# Side-chain swaps in a minibinder against an Ogr/Delta-type zinc finger protein

A tryptophan in a target loop is the landmark of this site, with side chains from two binder helices gathered around it. The target is a zinc finger Ogr/Delta-type domain-containing protein from Desulfomonile tiedjei, and the binder is a helical miniprotein of 92 residues. All structures and outcomes here reflect how a computational model sees the interface, and none is a laboratory measurement.

Target sequence: MQMEKEQVCPYCGEKMDPIRTPELSSWGGEIHYVCFNDECTYYKNSWQVLDGQGIERTGYRCRVDPRGVYGPMAVWSSDALKNLKCAPPAPHATAK

Starting binder: NQEALNFFILYIPIQQMEHVTYEYLKAKKAKKKKRKKKYKKMKKEYLFYKKQFLRAYKKALKLVKTAKNKKEAKRILKKMERQLKIFKAIDN

Structure prediction before any mutation:
């Protein structure tokens, strides 16, 4: 199930992109999949949700970890963390 | 569940601060003629979100005292205290 298929965003249906998470983060350099669709309603609505909680200039995108667990990825702009996009894990490498 | 929402709201500033810190450190290391403007911008972002993170930390201290799931509340606080040590390392 994990990594068998392309990951799609459950909120907008668009393809999710792999990123290599920062080593300083709690995710410790893992590859996670993220919905970078700026028109995703989960993403667009997140800015208002967080502003209502006193968390300013912050939004979040849909993310799935290597274990298949969904969660948010906090961002500070539409461009935040797009520079972390990477190649997906190579599935044929695990066959060896 | 209100407690799960409260924890979610605390995880967001943690994630953001970790990622903003990463980008700031990258910009600081790569400081060259061409990238001076990016460094100044990222430093401003770092300082802004650091203040926001510190407000979230004060909330977390209160929530630990009243949380039903003490283990998760303490885990959140431990993550925040790790970031506080990172601030000290960066700011010196």
């Amino acid at each position: 199930m994990q990594m068998e298929k392309e990951q799609v965003c459950p909120y907008c249906g668009e393809k999710m992109d792999p990123i290599r998470t920062p080593e300083l983060s709690s995710w410790g350099g893992e590859i996670h999949y993220v919905c970078f669709n700026d028109e995703c309603t989960y993403y667009k609505n997140s800015w208002q949700v967080l502003d209502g909680q006193g968390i300013e200039r912050t939004g979040y995108r849909c993310r799935v970890d290597p274990r298949g667990v969904y969660g948010p990825m906090a961002v500070w702009s539409s461009d935040a963390l797009k520079n972390l996009k990477c190649a997906p894990p190579a599935p044929h490498a695990t066959a060896k | 569940n209100q407690e799960a929402l409260n924890f979610f709201i605390l995880y967001i500033p943690i994630q953001q601060m970790e990622h903003v810190t990463y980008e700031y450190l990258k910009a600081k290391k790569a400081k060259k003629k061409k990238r001076k403007k990016k460094y100044k911008k990222m430093k401003k972002e770092y300082l802004f979100y650091k203040k926001q993170f510190l407000r979230a930390y004060k909330k977390a201290l209160k929530l630990v005292k009243t949380a039903k799931n003490k283990k998760e509340a303490k885990r959140i606080l431990k993550k925040m205290e790790r970031q506080l040590k990172i601030f000290k390392a960066i700011d010196n």

Each variant applies its swaps to the binder that is the best design so far.

## Glutamine 16 to proline

In helix 1, Gln16 hydrogen-bonds to target Thr58 and rests against the landmark Trp76. Proline is predicted to be damaging. It keeps only the Trp76 contact, and both the lost hydrogen bond and proline's strain on a helix may contribute.

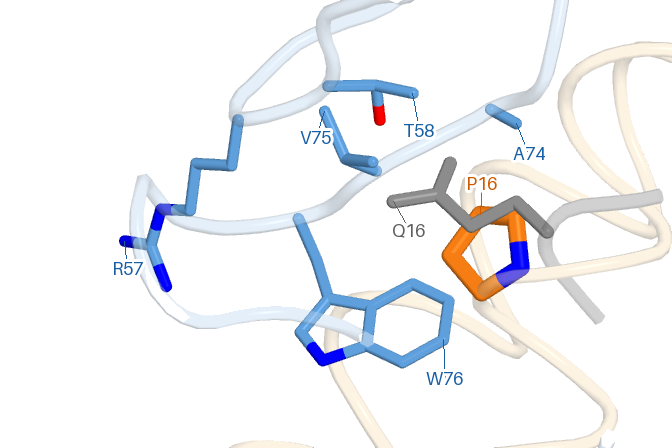
Glutamine 16 to proline, with the old side chain gray, the new one orange, and target residues including Thr58 and Trp76 blue. Dashes in these pictures mark polar contacts in a single prediction; the text counts only contacts that most of the models share.

## Histidine 19 to leucine

His19 of helix 1 sits among target Pro22, Trp27, Trp76 and Leu81. The swap is predicted to be tolerated, without gain, and is not kept. Leucine meets the same residues, suggesting that nonpolar packing matters more here than histidine's polar atoms.

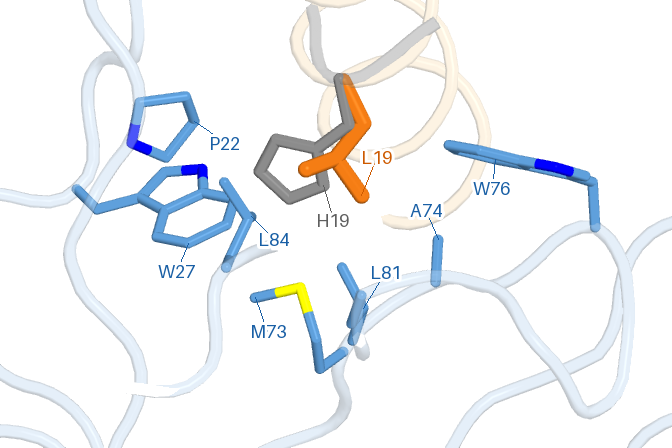
Histidine 19 to leucine among target Pro22, Trp27, Trp76 and Leu81.

## Glutamine 15 to arginine and phenylalanine 48 to valine

Gln15 in helix 1 touches target Trp27 and hydrogen-bonds to the backbone of Pro72 and Ala74. Phe48 in helix 2 lies against target Glu56 and Arg57. The variant scores far below the starting design and cannot be placed reliably on the target. Arginine may be too long for those backbone bonds, but the loss of the ring could also be responsible.

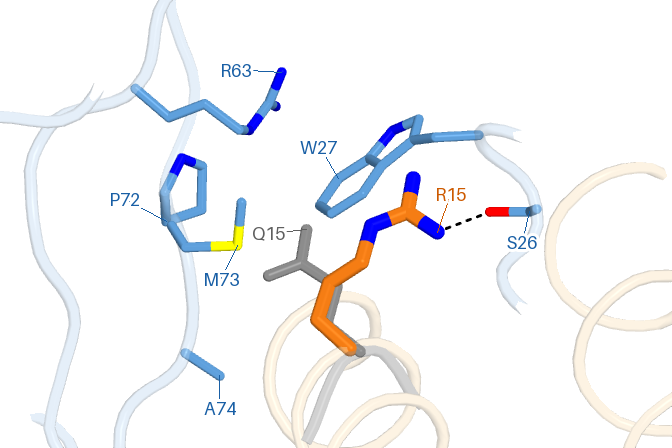
Glutamine 15 to arginine near target Trp27, Pro72 and Ala74.

## Tyrosine 49 to aspartate and arginine 55 to glutamine

In helix 2, Tyr49 contacts target Arg57 and Trp76 and hydrogen-bonds to the Arg57 backbone, while binder Arg55 has no stable partner on the target. The predicted effect is strongly negative. Neither new residue holds a target contact, and the binder shifts position. Removal of the tyrosine is the likelier cause, though it is not tested alone.

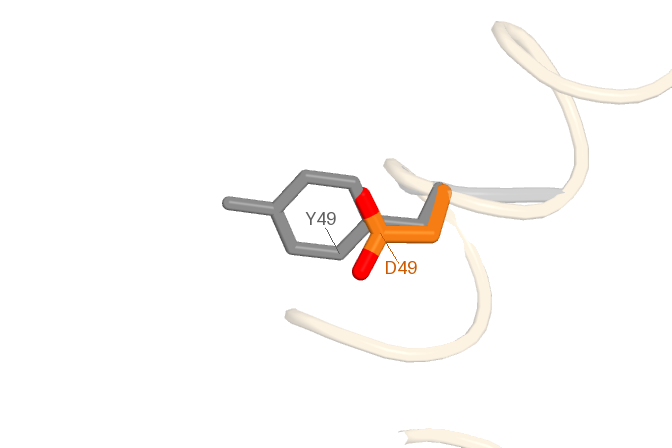
Tyrosine 49 to aspartate, with the old binder superimposed on the new pose.

## Lysine 88 to glutamate

Lys88 in helix 3 makes no lasting contact with the target. This variant scores level with the starting design, which stays in place. Glutamate also finds no partner, probably explaining why the charge reversal matters little.

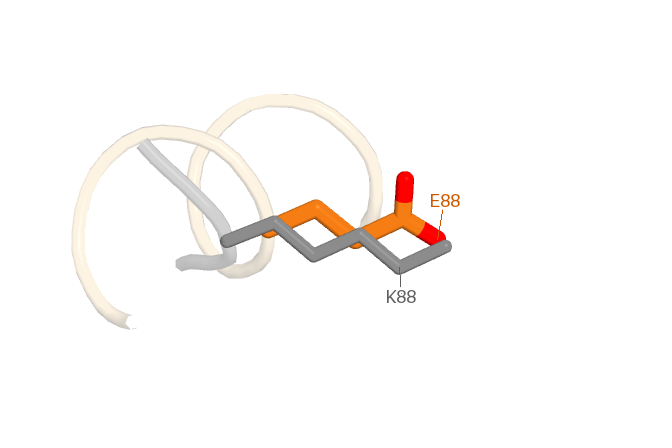
Lysine 88 to glutamate, with no target residue near enough to draw.

## Isoleucine 12 to aspartate and glutamate 23 to proline

On helix 1, Ile12 nestles against target Leu50, Tyr60 and Pro72, while binder Glu23 touches target Trp76 and hydrogen-bonds to Asn83. The pair is predicted to be severely damaging. No dependable binding arrangement emerges. A charge in a hydrophobic patch and a proline in a helix are each plausible causes.

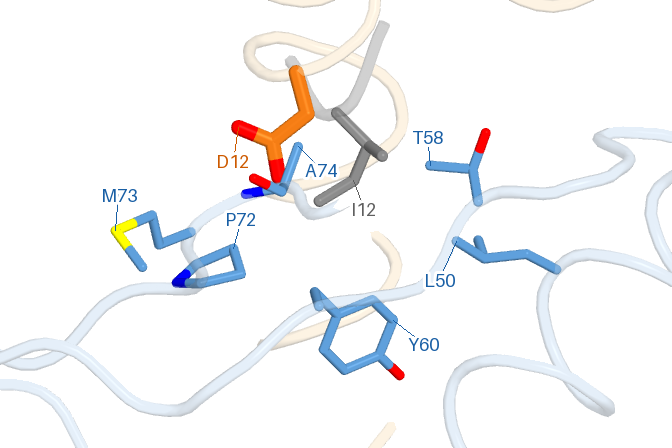
Isoleucine 12 to aspartate beside target Leu50, Tyr60 and Pro72.

## Glutamine 52 to glutamate and lysine 59 to alanine

Gln52 in helix 2 contacts target Ile55 and hydrogen-bonds to Thr58 and the Glu56 backbone. Binder Lys59, further along, grazes target Gln53. The variant scores far below the best design so far, and its placement becomes uncertain. Glutamate lacks the amide's hydrogen-bond donor, which may matter, although the alanine cannot be ruled out.

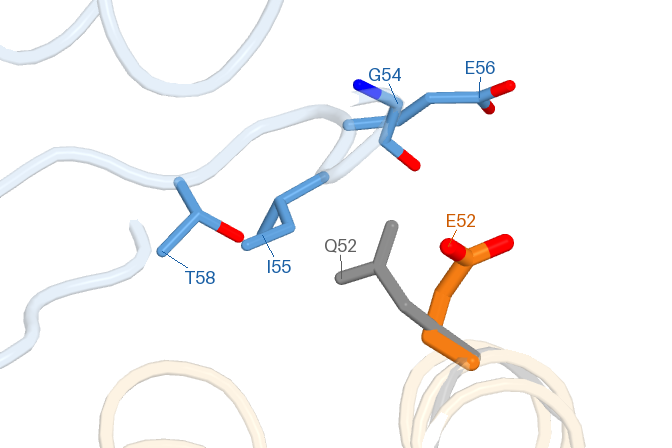
Glutamine 52 to glutamate, overlaid on the earlier pose near target Ile55, Glu56 and Thr58.

## Isoleucine 12 to valine

This swap trims a methyl group from the side chain facing target Leu50, Tyr60 and Pro72. The predicted effect is negative. Valine reaches the same residues but probably fills the space less well, and binder Glu23 loses its hydrogen bond to target Asn83.

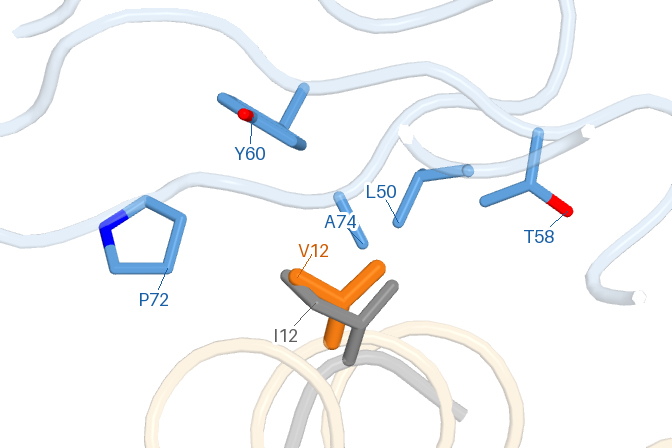
Isoleucine 12 to valine against target Leu50, Tyr60 and Pro72.

## Phenylalanine 8 to valine

The Phe8 ring, early in helix 1, covers target Tyr60 and Pro72. Valine is predicted to be highly damaging. It retains only Pro72, and binder His19 and Val20 lose contacts further along. A large ring seems to help seat the helix.

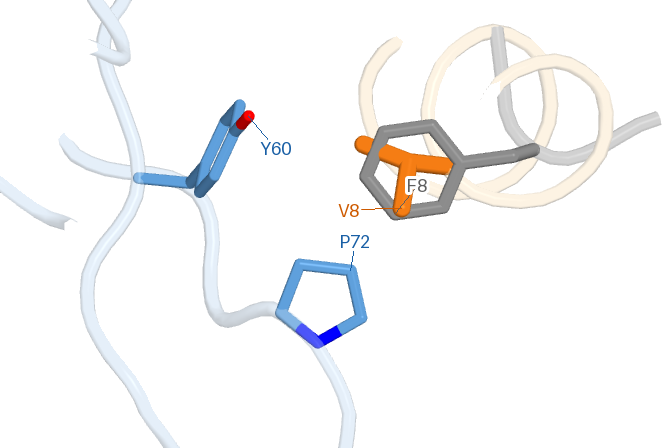
Phenylalanine 8 to valine next to target Tyr60 and Pro72.

## Glutamine 16 to tryptophan

Gln16 lies against target Thr58 and Trp76, hydrogen-bonding to the former. With tryptophan, the binder scores far below the starting design. The indole touches target Thr58, Ala74 and Trp76 without forming that bond, and binder Glu23 parts from Trp76. Bulk appears to be a poor substitute for the amide.

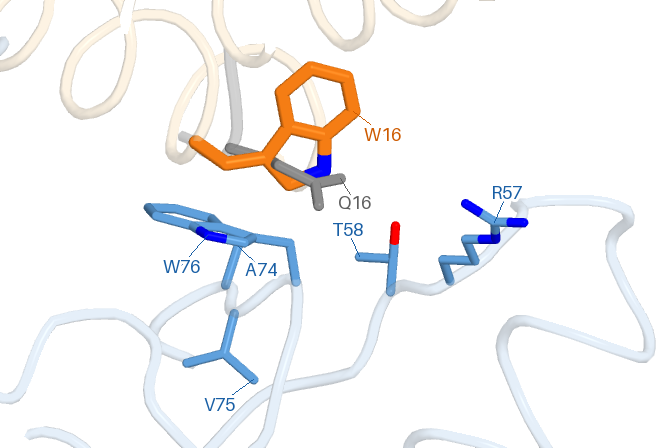
Glutamine 16 to tryptophan near target Thr58, Ala74 and Trp76.

## Phenylalanine 48 to aspartate and lysine 59 to serine

On helix 2, Phe48 leans on target Glu56 and Arg57, and Lys59 brushes target Gln53. Together the swaps have a large negative predicted effect. Aspartate scarcely reaches Arg57, and serine holds no contact. Lost ring packing and repulsion from Glu56 are possible reasons, but the two swaps are not separated.

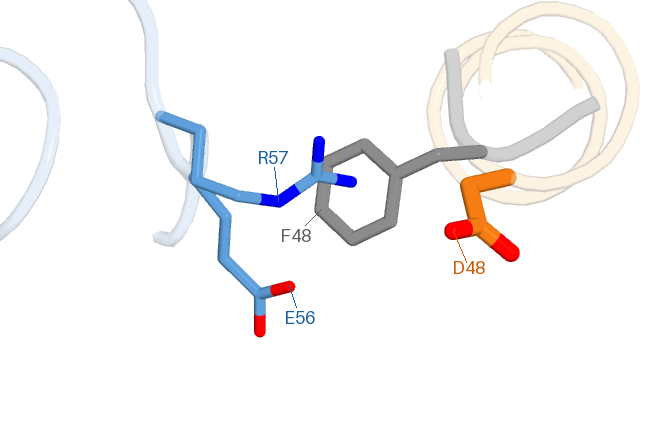
Phenylalanine 48 to aspartate beside target Glu56 and Arg57.

## Leucine 63 to phenylalanine

Leu63 in helix 2 has no persistent target contact. Phenylalanine is predicted to be strongly advantageous and is carried forward. It too stays off the target, while binder Ile12 gains target Ala74 and binder Tyr22 loses target Leu84. These small changes do not explain the gain; better packing within the binder is one possibility.

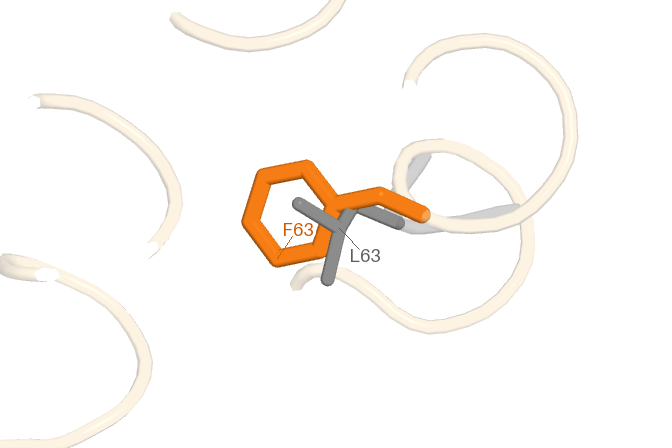
Leucine 63 to phenylalanine, with no target residue within drawing range.

## Isoleucine 9 to leucine and proline 13 to glutamine

In helix 1, Ile9 touches target Gln53 and Ile55, and Pro13 also meets Ile55. The variant scores above the best design so far, and both swaps are kept. The new residues have the same partners. Removing proline may make the helix more regular, though leucine could equally contribute.

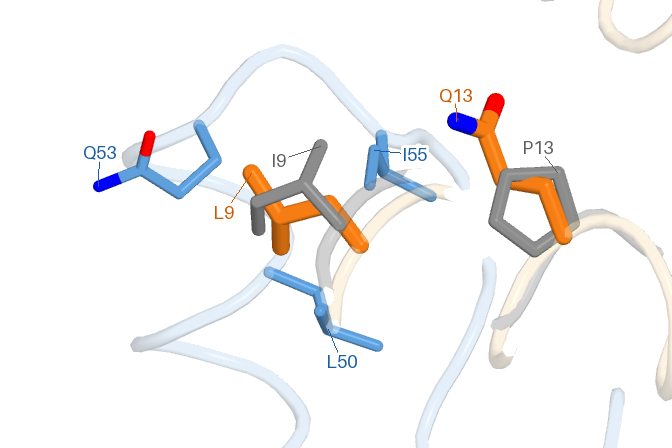
Isoleucine 9 to leucine and proline 13 to glutamine near target Leu50, Gln53 and Ile55.

## Leucine 5 to tyrosine and glutamine 16 to phenylalanine

Leu5 in helix 1 skims target Gln53. Binder Gln16 now contacts target Ala74, Val75 and Trp76 and hydrogen-bonds to Thr58 and the Val75 backbone. The predicted effect is sharply negative. Tyrosine settles against Gln53, while phenylalanine keeps the packing but forms neither bond. That loss fits the earlier swaps at position 16, although tyrosine's share is unknown.

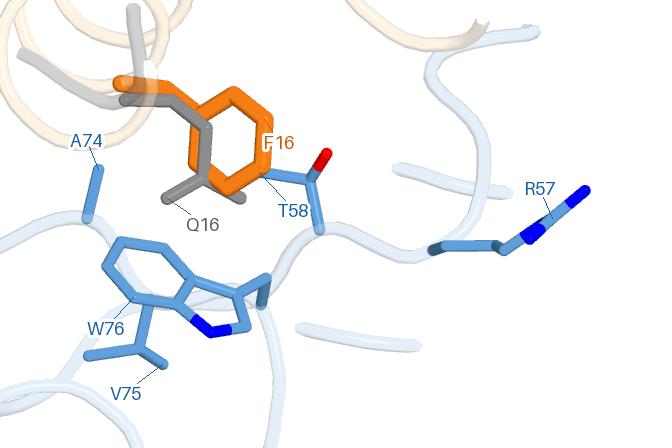
Glutamine 16 to phenylalanine among target Thr58, Ala74, Val75 and Trp76.

## Histidine 19 to methionine and lysine 26 to methionine

His19 faces target Pro22, Trp27, Trp76 and Leu81, while Lys26, later in helix 1, only just reaches target Asn83. This pair scores below the best design so far. Met19 keeps those partners and adds target Ser25, and Met26 has no stable contact. Binder Gln16 loses its hold on target Val75 and Trp76, a possible cause that could stem from either swap.

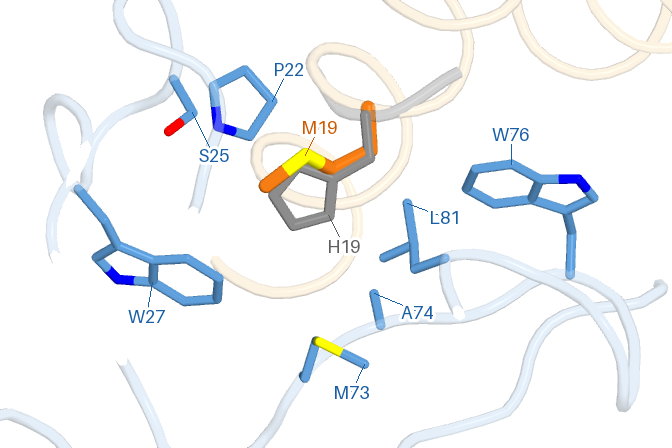
Histidine 19 to methionine near target Pro22, Ser25, Trp27, Trp76 and Leu81.

## Phenylalanine 8 to tryptophan and phenylalanine 48 to tyrosine

Binder Phe8 rests on target Tyr60 and Pro72, and binder Phe48 on target Glu56 and Arg57. The swaps are predicted to be tolerated but bring no gain and are dropped. Trp8 keeps both partners, while Tyr48 touches Arg57 and hydrogen-bonds to Glu56. Aromatic character may matter more than the particular ring.

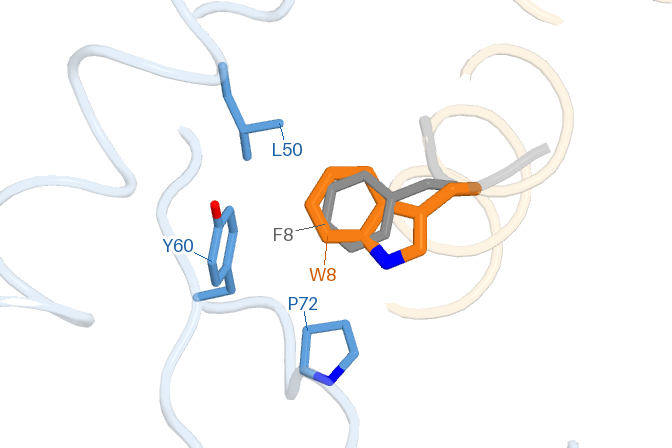
Phenylalanine 8 to tryptophan beside target Leu50, Tyr60 and Pro72.

## Glutamate 45 to isoleucine

Glu45 in helix 2, salt-bridged to target Arg57 in the starting design, now lies against target Trp76. The predicted effect is neutral, so glutamate stays. Isoleucine also touches Trp76, suggesting that the charge is dispensable here.

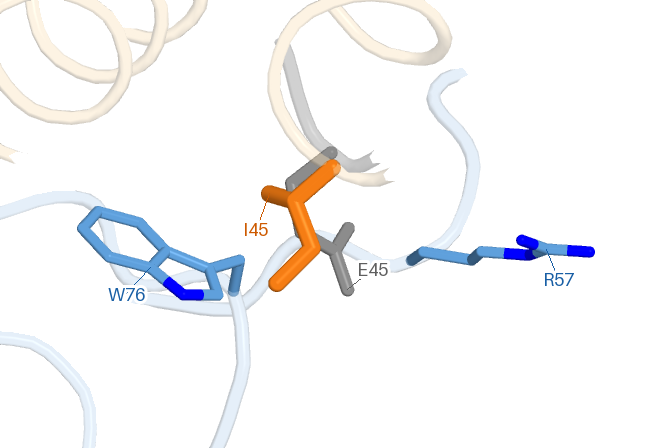
Glutamate 45 to isoleucine near target Arg57 and Trp76.

## Isoleucine 12 to tyrosine

Ile12 now contacts target Leu50, Tyr60, Pro72 and Ala74. Tyrosine is predicted to be damaging. It adds hydrogen bonds to target Thr58 and the Gly59 backbone but leaves Pro72, while binder Phe8 loses target Tyr60 and binder Gln16 loses target Val75. The larger ring probably makes its contacts at its neighbours' expense.

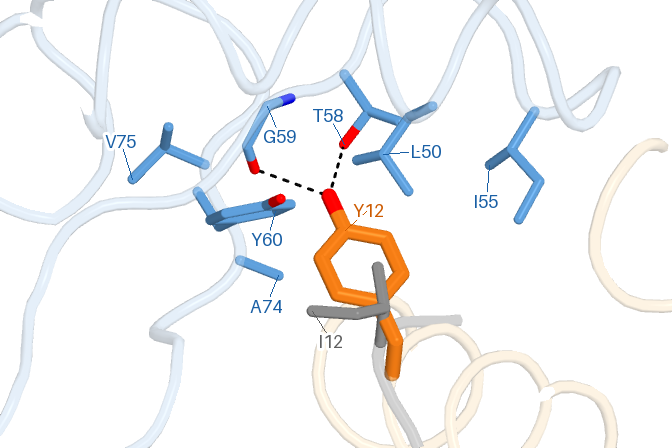
Isoleucine 12 to tyrosine among target Leu50, Thr58, Gly59, Tyr60 and Ala74.

## The resulting design and the target's preferences

The best design overall combines leucine 63 to phenylalanine, isoleucine 9 to leucine and proline 13 to glutamine. It scores far above the start, and its interface is predicted with confidence.

Final binder: NQEALNFFLLYIQIQQMEHVTYEYLKAKKAKKKKRKKKYKKMKKEYLFYKKQFLRAYKKALKFVKTAKNKKEAKRILKKMERQLKIFKAIDN

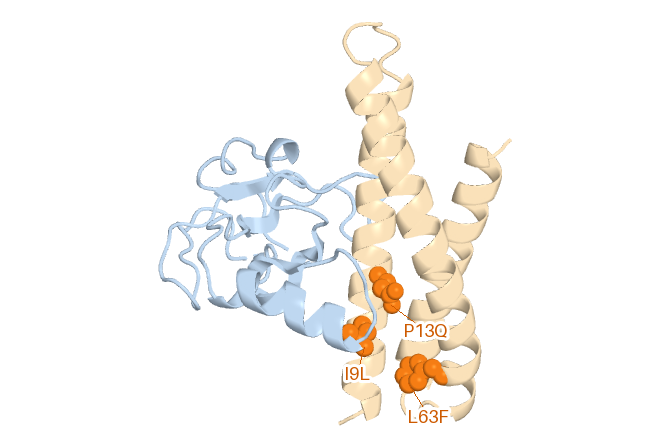
The final complex, with the target pale blue, the binder pale orange and the side chains that differ from the start as orange spheres.

The predictions favor an interface carried mainly by helix 1. They prefer an aromatic ring at binder position 8 over target Tyr60 and Pro72, and isoleucine at 12, where both valine and tyrosine fall short. Position 16 favors glutamine, which hydrogen-bonds beside target Trp76, while 19 accepts histidine or leucine. Paired swaps suggest, less firmly, keeping the amides of binder Gln15 and Gln52 and the rings at 48 and 49 along the target loop around Arg57. Away from the interface, phenylalanine at 63 gives the largest predicted gain.

The predictions disfavor proline or bulky rings at 16 and a small side chain at 8. On the evidence of paired swaps, they also argue against proline elsewhere in helix 1 and against acidic residues at 12, 48, 49 and 52.